Client: The target is translation initiation factor 1A from Nitrosarchaeum koreense MY1: MPEEGEMFGRVLKMLGGENVMVKCTDGVTRRGRIRGKLKRRVWIRDNDIVIIAPWDFNEAERGDIVWRFTLPQVEWLKDNNHIAKDF

The starting nanobody, numbered sequentially like the target, is: QVQLVESGGGLVQAGDSLRLSCAASGLISSILAEGWFRQAPGREREFVASIIIIIGRTYGTDSVKGRFAISRDNAKNTMYLQMNSLKPEDTAVYYCAASEYLNIRKRVDYWGQGTQVTVSS

This is the structural model for those sequences.
């Protein structure tokens, strides 16, 4: 089931163990878990823009990383005001 | 403004397939998500399926999983709902929807006029 509350975030740093620290567009910093299928398709690095799905339990602190945007995709998001240009 | 026009509805028999289309026009870059909702007589409009336009990630309600598939042709700004193994309970007016938010279930900003799908036994 897709998680209610999916939002954009920026990876602040890798935490190890398939976990990242993510600054989310609601202003909250969360620990994001990289799912196995996404891990196999892309490498997530500092400053990547992602979609994070907060967990049902402890939603203010934890979430799953569901997508990593390419640089052209990030440019499109900023150009069309879906995320702030300085995000 | 974004305008949405549905097509492809009709009368079919149980077990049949049908493909709905939704053509979007206007300020398309303002929307992040599109989707399908449906409303049977005397019931509330309910979520069926959605897609995040820029990345193609899709979602669907449990009652249609495995039978319905949503897709989008971004070059034509047209969204599709492929409906397979149709059942009489799928009978409803199907509405195309668009949102400026990632999660269309939280907020729909634009609706189409709807297209009738009737599935006879």
């Amino acid at each position: 089931m897709p998680e209610e509350g999916e939002m954009f975030g920026r990876v602040l740093k890798m935490l190890g163990g398939e976990n990242v620290m993510v600054k989310c567009t609601d202003g909250v910093t969360r620990r994001g878990r990289i799912r196995g299928k996404l891990k196999r398709r892309v490498w997530i690095r500092d400053n990547d823009i992602v979609i994070i799905a907060p967990w049902d339990f402890n939603e203010a602190e934890r979430g799953d990383i569901v997508w990593r945007f390419t640089l052209p995709q990030v440019e499109w998001l900023k150009d069309n005001n879906h995320i702030a240009k300085d995000f | 403004q974004v305008q949405l026009v549905e097509s492809g509805g009709g009368l079919v028999q149980a077990g049949d397939s049908l493909r709905l289309s939704c053509a979007a026009s206007g300020l398309i870059s303002s929307i992040l998500a599109e989707g399908w909702f449906r409303q049977a007589p005397g019931r509330e409009r309910e979520f069926v399926a959605s897609i995040i336009i820029i990345i193609g990630r899709t979602y669907g309600t449990d009652s249609v999983k495995g039978r319905f598939a949503i897709s989008r042709d971004n070059a034509k700004n047209t969204m599709y709902l492929q409906m397979n193994s149709l059942k009489p309970e799928d009978t409803a007016v199907y509405y195309c929807a668009a949102s400026e938010y990632l999660n269309i279930r939280k907020r729909v900003d634009y609706w189409g006029q709807g297209t009738q799908v009737t599935v006879s036994s």

Consultant: However plausible, the structures and binding effects here are all computed, not measured.

Client: True or false: Ser29Trp, Tyr59Leu and Arg105Lys together would boost the binder's affinity.

Consultant: False; predicted affinity falls. Ser29 in CDR1 hydrogen-bonds to the target's Asn80 and His82, and Tyr59 in CDR2 to its Glu6, while Arg105 in CDR3 only grazes its Met1. Leucine cannot supply tyrosine's hydrogen bond, but with no reliable pose, the cause stays open.

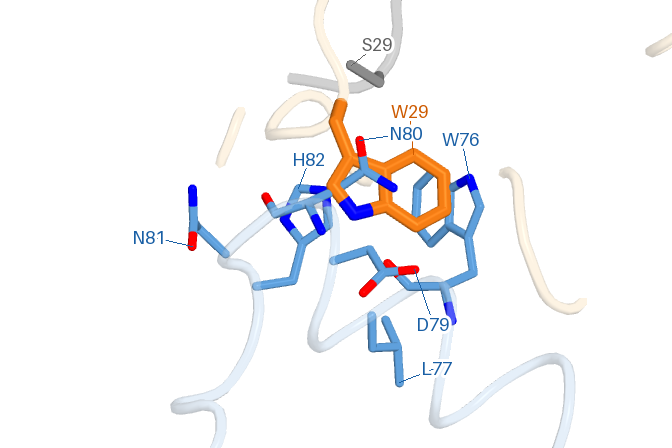
Ser29Trp overlaid on the earlier pose near Asn80 and His82, with the old side chain gray, the new one orange and target residues blue. Only one of the repeated predictions is pictured each time, with dashes for its possible hydrogen bonds; only those that persist from model to model count as bonds in the text.

Client: Is binding preserved, improved or reduced by Ile55Leu?

Consultant: Reduced, by prediction. Ile55 in CDR2 rests against the target's Trp67 and Phe69. The variant has no dependable pose, but these rings may prefer isoleucine's branching close to the backbone.

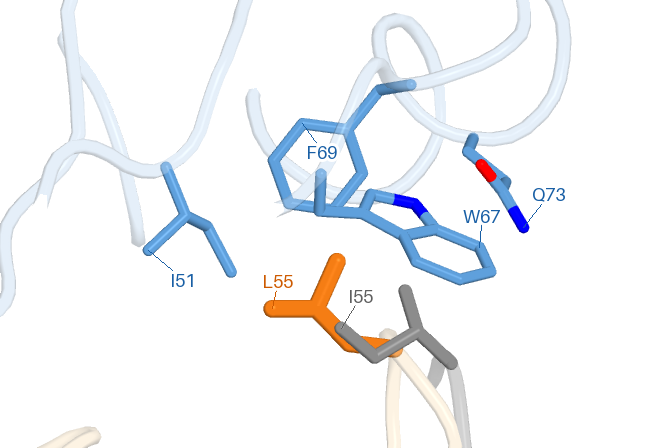
Ile55Leu overlaid on the earlier pose near Trp67 and Phe69.

Client: What is the net effect of Asn103Val?

Consultant: A predicted gain, making this the current lead. Asn103 in CDR3 only skims the target's Glu3, Glu4 and Gly5, whereas valine packs against Glu4 and Glu6, probably suiting the nonpolar stems of those side chains.

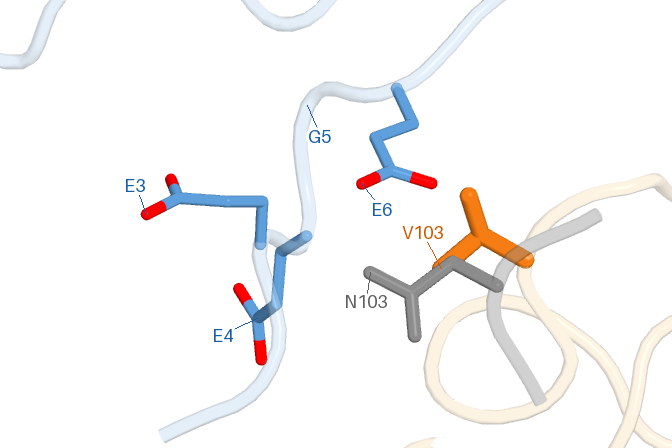
Asn103Val beside target residues Glu3 to Glu6.

Client: Are Leu32Ala, Ile55Val and Arg105Leu together expected to increase affinity?

Consultant: No; a large decrease is expected, with no trustworthy pose. In the current lead, Leu32 in CDR1 lies against the target's Phe8 and His82, Ile55 meets its aromatic rings, and Arg105 forms a salt bridge with its Glu4. Trimming two hydrophobic side chains and removing a charge could each contribute.

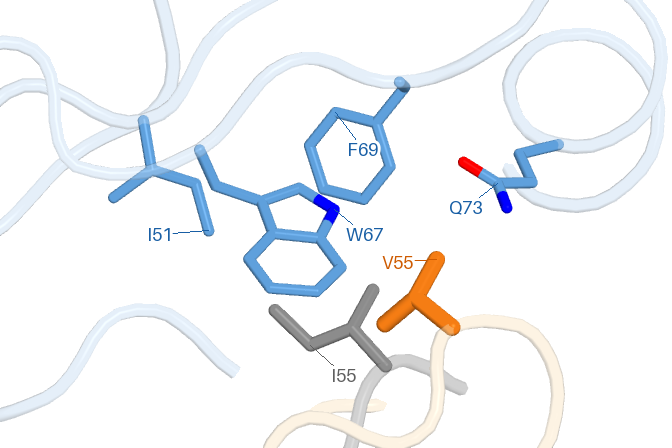
Ile55Val near Trp67 and Phe69.

Client: True or false: Ser30Glu, Leu32Thr and Tyr59Arg would strengthen binding.

Consultant: False; predicted affinity drops sharply, and the pose is uncertain. Ser30 in CDR1 merely brushes the target's His82, but Leu32 covers its Phe8 and Tyr59 bonds to its Glu6. Disturbing those two seems the likelier cost, though neither is isolated.

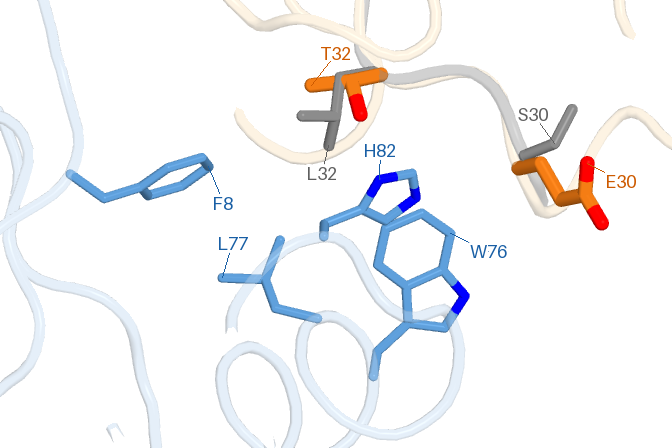
Leu32Thr and Ser30Glu overlaid on the earlier pose near Phe8 and His82.

Client: Does Val103Leu preserve, improve or reduce binding?

Consultant: It greatly reduces predicted binding. Valine fits against the target's Glu4 and Glu6, and the longer leucine may crowd them, though there is no credible pose to confirm that.

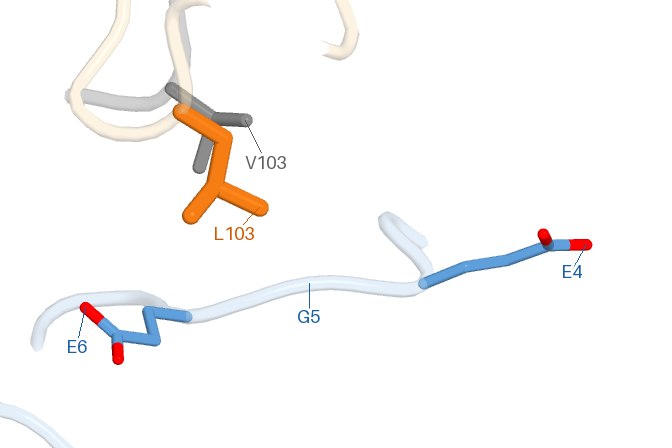
Val103Leu near Glu4, Gly5 and Glu6.

Client: What is the net effect of Val103Ala?

Consultant: A computed gain, so it becomes the current lead. Alanine gives up valine's packing and only grazes the target's Gly5 and Glu6, while the binder's Arg57 loses contact with target Val66. The contacts don't explain the gain; perhaps this tight spot favors a small residue.

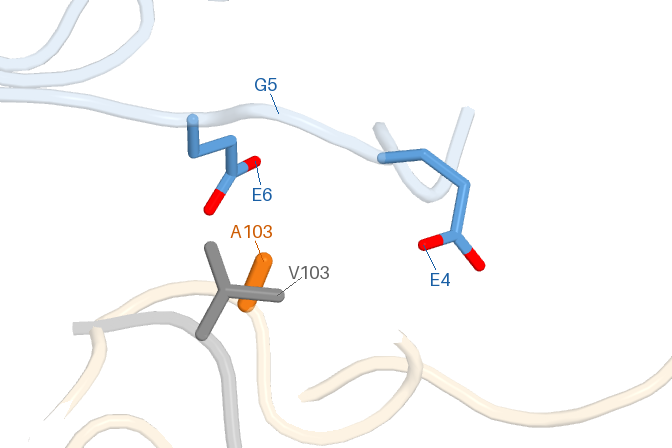
Val103Ala near Glu4, Gly5 and Glu6.

Client: Is Lys106Asn expected to increase affinity?

Consultant: No; a decrease is expected. Either residue at this CDR3 position just brushes the target's Glu4 and Gly5. The binder's Arg57 regains target Val66, while its Leu102 loses target Glu6. Lysine's positive charge may help near this acidic stretch even without close contact.

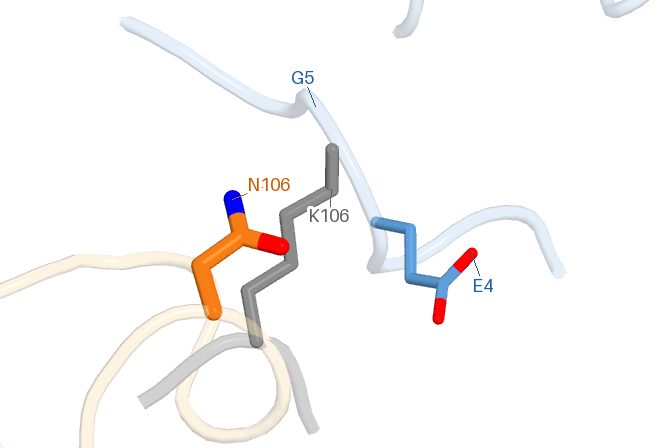
Lys106Asn near Glu4 and Gly5.

Client: True or false: Ile54Ser would boost affinity.

Consultant: False; modelled affinity falls steeply, and no convincing pose emerges. Ile54 in CDR2 packs against Gln73 and Trp76 on a target helix. Small, polar serine would presumably leave that surface uncovered.

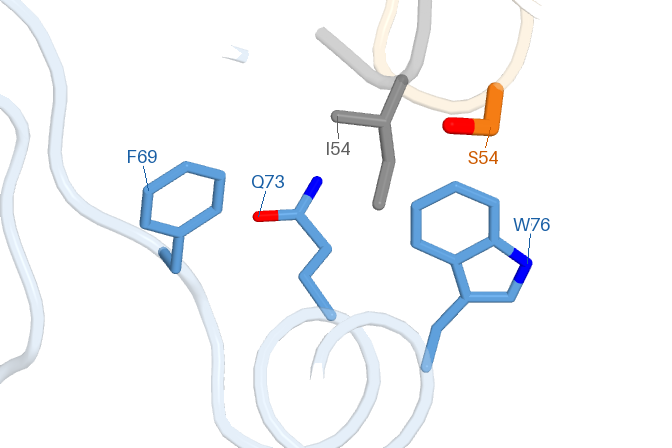
Ile54Ser near Phe69, Gln73 and Trp76.

Client: Is binding preserved, improved or reduced following Ser30His?

Consultant: Reduced, in the predictions. Serine lightly touches the target's His82, and histidine adds only a glancing contact with its Asn80. The binder's Arg105 also picks up target Glu3, so the contacts leave the loss unexplained.

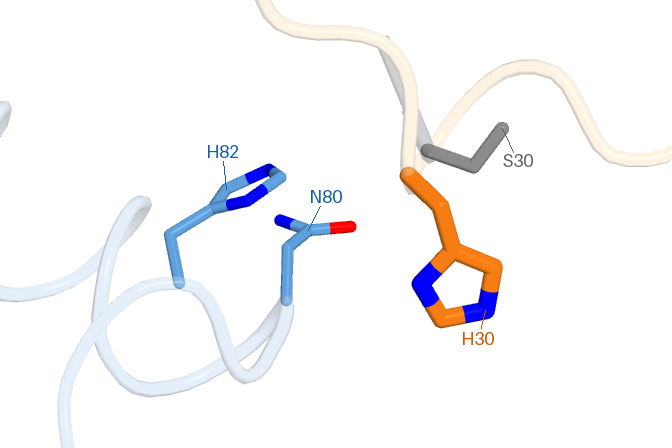
Ser30His near Asn80 and His82.

Client: How does Ser29Asn change binding overall?

Consultant: It brings a predicted gain and becomes the current lead. Serine's hydrogen bond to the target's Asn80 gives way to packing against Asn80 and Trp76, and the backbone hydrogen bond to His82 remains. Reaching the tryptophan ring plausibly outweighs both that lost bond and the binder's Leu102 leaving target Glu6.

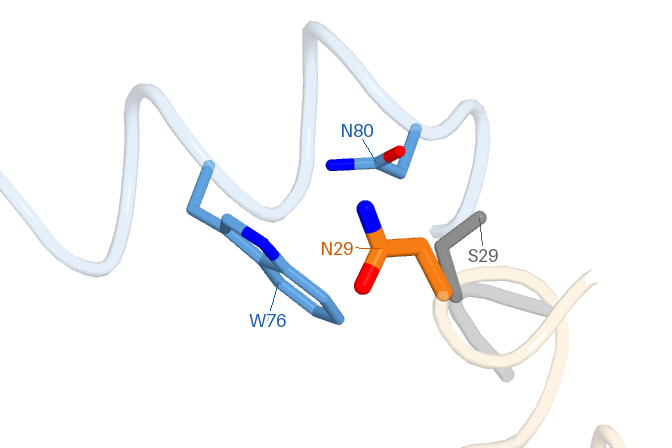
Ser29Asn beside Trp76 and Asn80.

Client: Should we expect higher affinity from Ile31Gln, Ile54Leu and Glu100Lys together?

Consultant: Yes, an increase is expected, and all three carry forward. Leu54 keeps the target's Gln73 and Trp76 and adds its Phe69 and Leu77. Like their predecessors, Gln31 in CDR1 grazes target Trp76 and His82, and Lys100 in CDR3 grazes His82. Elsewhere, the binder's Arg57 gains a salt bridge with target Glu6, while its Asn29 slips off target Asn80. Broader hydrophobic packing is an appealing explanation, but no single substitution can take the credit.

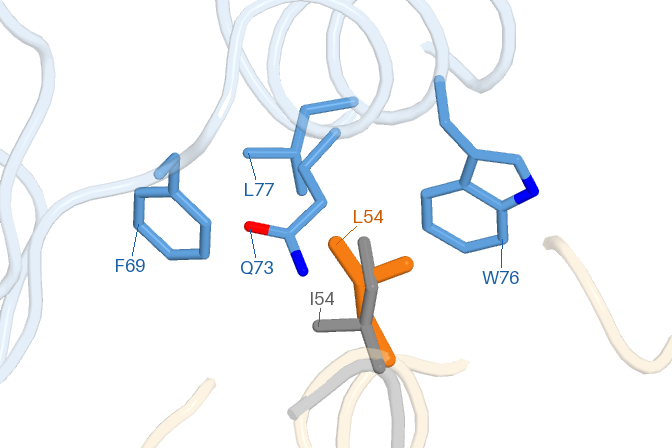
Ile54Leu among Phe69, Gln73, Trp76 and Leu77.

Client: True or false: Asn29Val, Leu54Met and Arg105Lys would raise affinity.

Consultant: False; predicted affinity is much lower. Val29 keeps asparagine's contacts and adds the target's Asn80, Met54 meets the same residues as leucine, and Lys105 retains the salt bridge with target Glu4. The binder's Tyr59 gains target Pro2, while its Ile55 loses target Phe69. Such modest shifts hardly explain so large a drop.

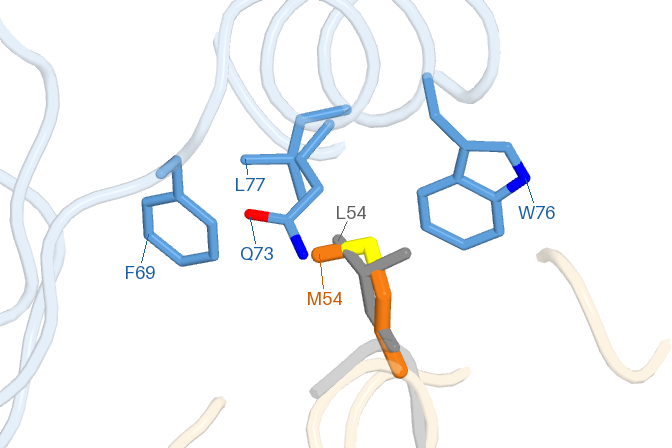
Leu54Met among Phe69, Gln73, Trp76 and Leu77.

Client: Does Arg105Trp preserve, improve or reduce binding?

Consultant: It reduces computed binding. Tryptophan spreads over the target's Pro2, Glu3 and Glu4 but cannot form arginine's salt bridge. The binder's Tyr59 and Ala103 also lose target Glu3 and Glu4, respectively. Charge pairing seems more useful here than a broad ring.

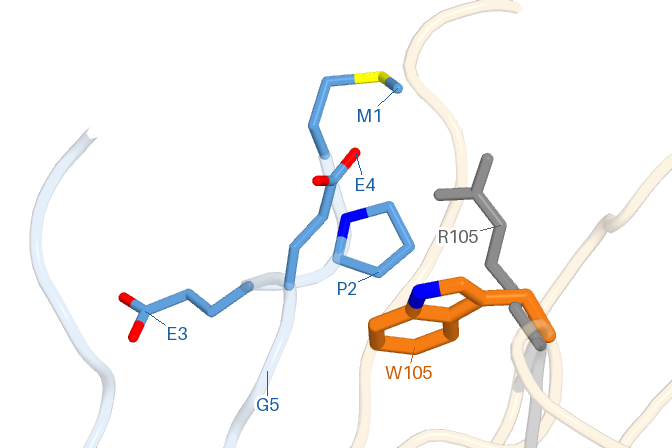
Arg105Trp beside target residues Met1 to Gly5.

Client: What is the net effect of Ile55Leu in the current lead?

Consultant: A large predicted loss. Leucine still meets the target's Trp67 and Phe69, but the binder's Tyr59 loses its packing and hydrogen bond with target Glu6, picking up Met1 instead. Arg105's salt bridge to target Glu4 also goes. The altered branching may shift how the whole binder sits.

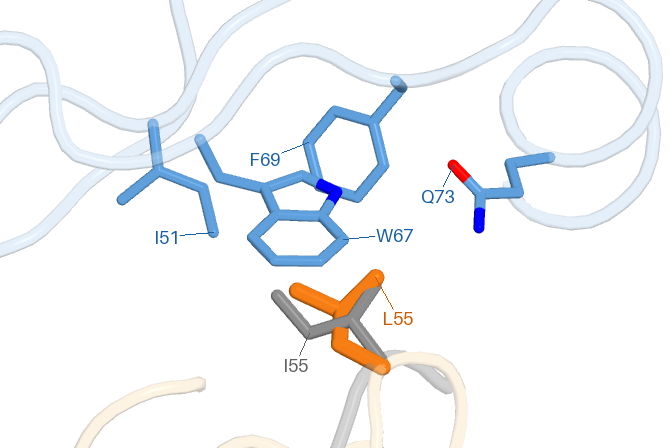
Ile55Leu beside Trp67 and Phe69.

Client: Is Ile52Val expected to increase affinity?

Consultant: No; a decrease is expected. Ile52 in CDR2 lightly touches the target's Glu6 and Ile51, whereas the shorter valine makes no lasting contact. Even that slight space filling may be useful.

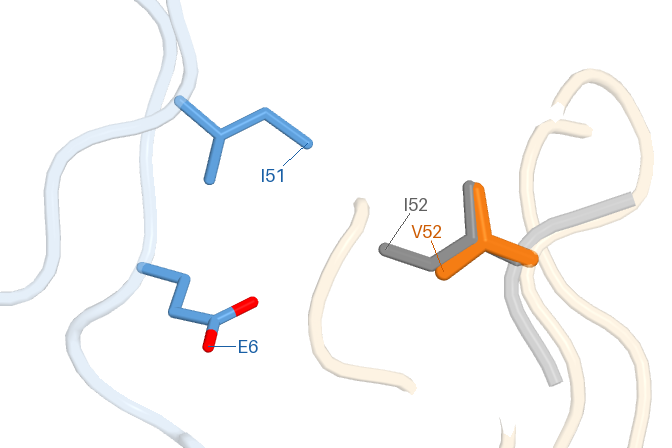
Ile52Val near the target's Glu6 and Ile51.

Client: True or false: Gln31Thr, Ser50His and Ala103His would boost affinity.

Consultant: False; modelled affinity declines. Old and new residues have the same target partners: position 31 brushes Trp76 and His82, position 50 in CDR2 brushes Glu3, and position 103 packs against Glu3 and Glu4. Bulk at 103 is a suspect, given the leucine result, but the contacts identify no cause.

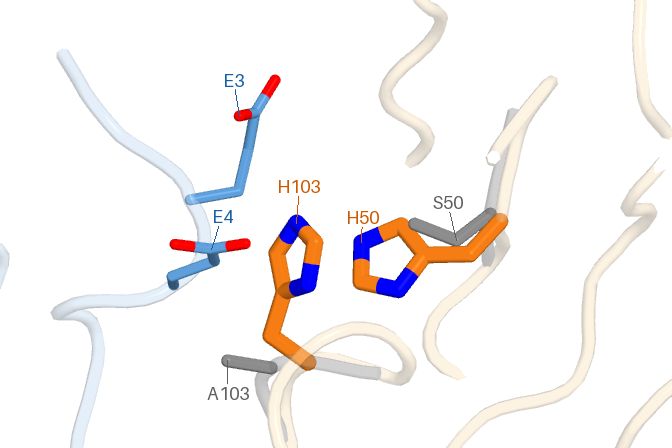
Ala103His and Ser50His near Glu3 and Glu4.

Client: Which design is best overall?

Consultant: The one carrying Ser29Asn, Ile31Gln, Ile54Leu, Glu100Lys and Asn103Ala. It has a confidently modelled interface and is predicted to bind far better than the start.

Its sequence is: QVQLVESGGGLVQAGDSLRLSCAASGLINSQLAEGWFRQAPGREREFVASIIILIGRTYGTDSVKGRFAISRDNAKNTMYLQMNSLKPEDTAVYYCAASKYLAIRKRVDYWGQGTQVTVSS

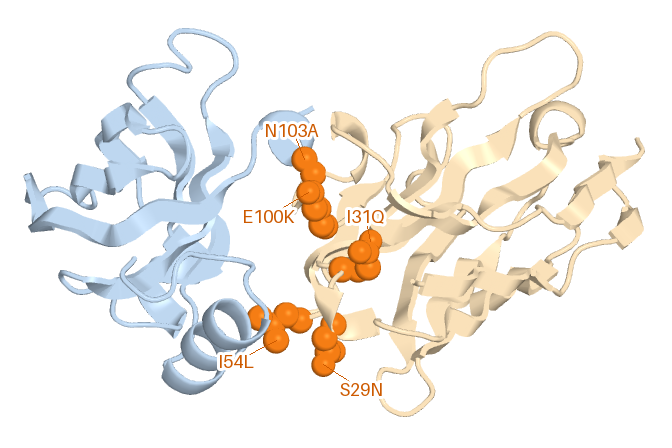
The final complex, with the target pale blue, the binder pale orange and side chains that differ from the start as orange spheres.

Client: What does this target want from a binder?

Consultant: The predictions favor well-fitted nonpolar side chains on its hydrophobic surface. The binder's Leu54 covers target Phe69, Gln73, Trp76 and Leu77, and its Ile55 covers Trp67 and Phe69. Its Leu32 meets target Phe8 and His82, and its Leu102, never varied, meets Met7, Phe8 and Ile51. At the edge, the binder's Asn29 reaches target Trp76 while its backbone bonds to His82.

The target's acidic N-terminal stretch appears to want charged and hydrogen-bonding partners: the binder's Arg57 and Tyr59 for Glu6, Arg105 for Glu4, and the Ile104 backbone for Glu3, with a small Ala103 and a positive Lys106 nearby.

On the binder, the predictions argue against bulk at 103, serine at 54, leucine at 55, histidine at 30, shortening Ile52, and removing the charge at 105 or 106. Replacing Leu32 or Tyr59 also looks risky, though both were changed only alongside other substitutions.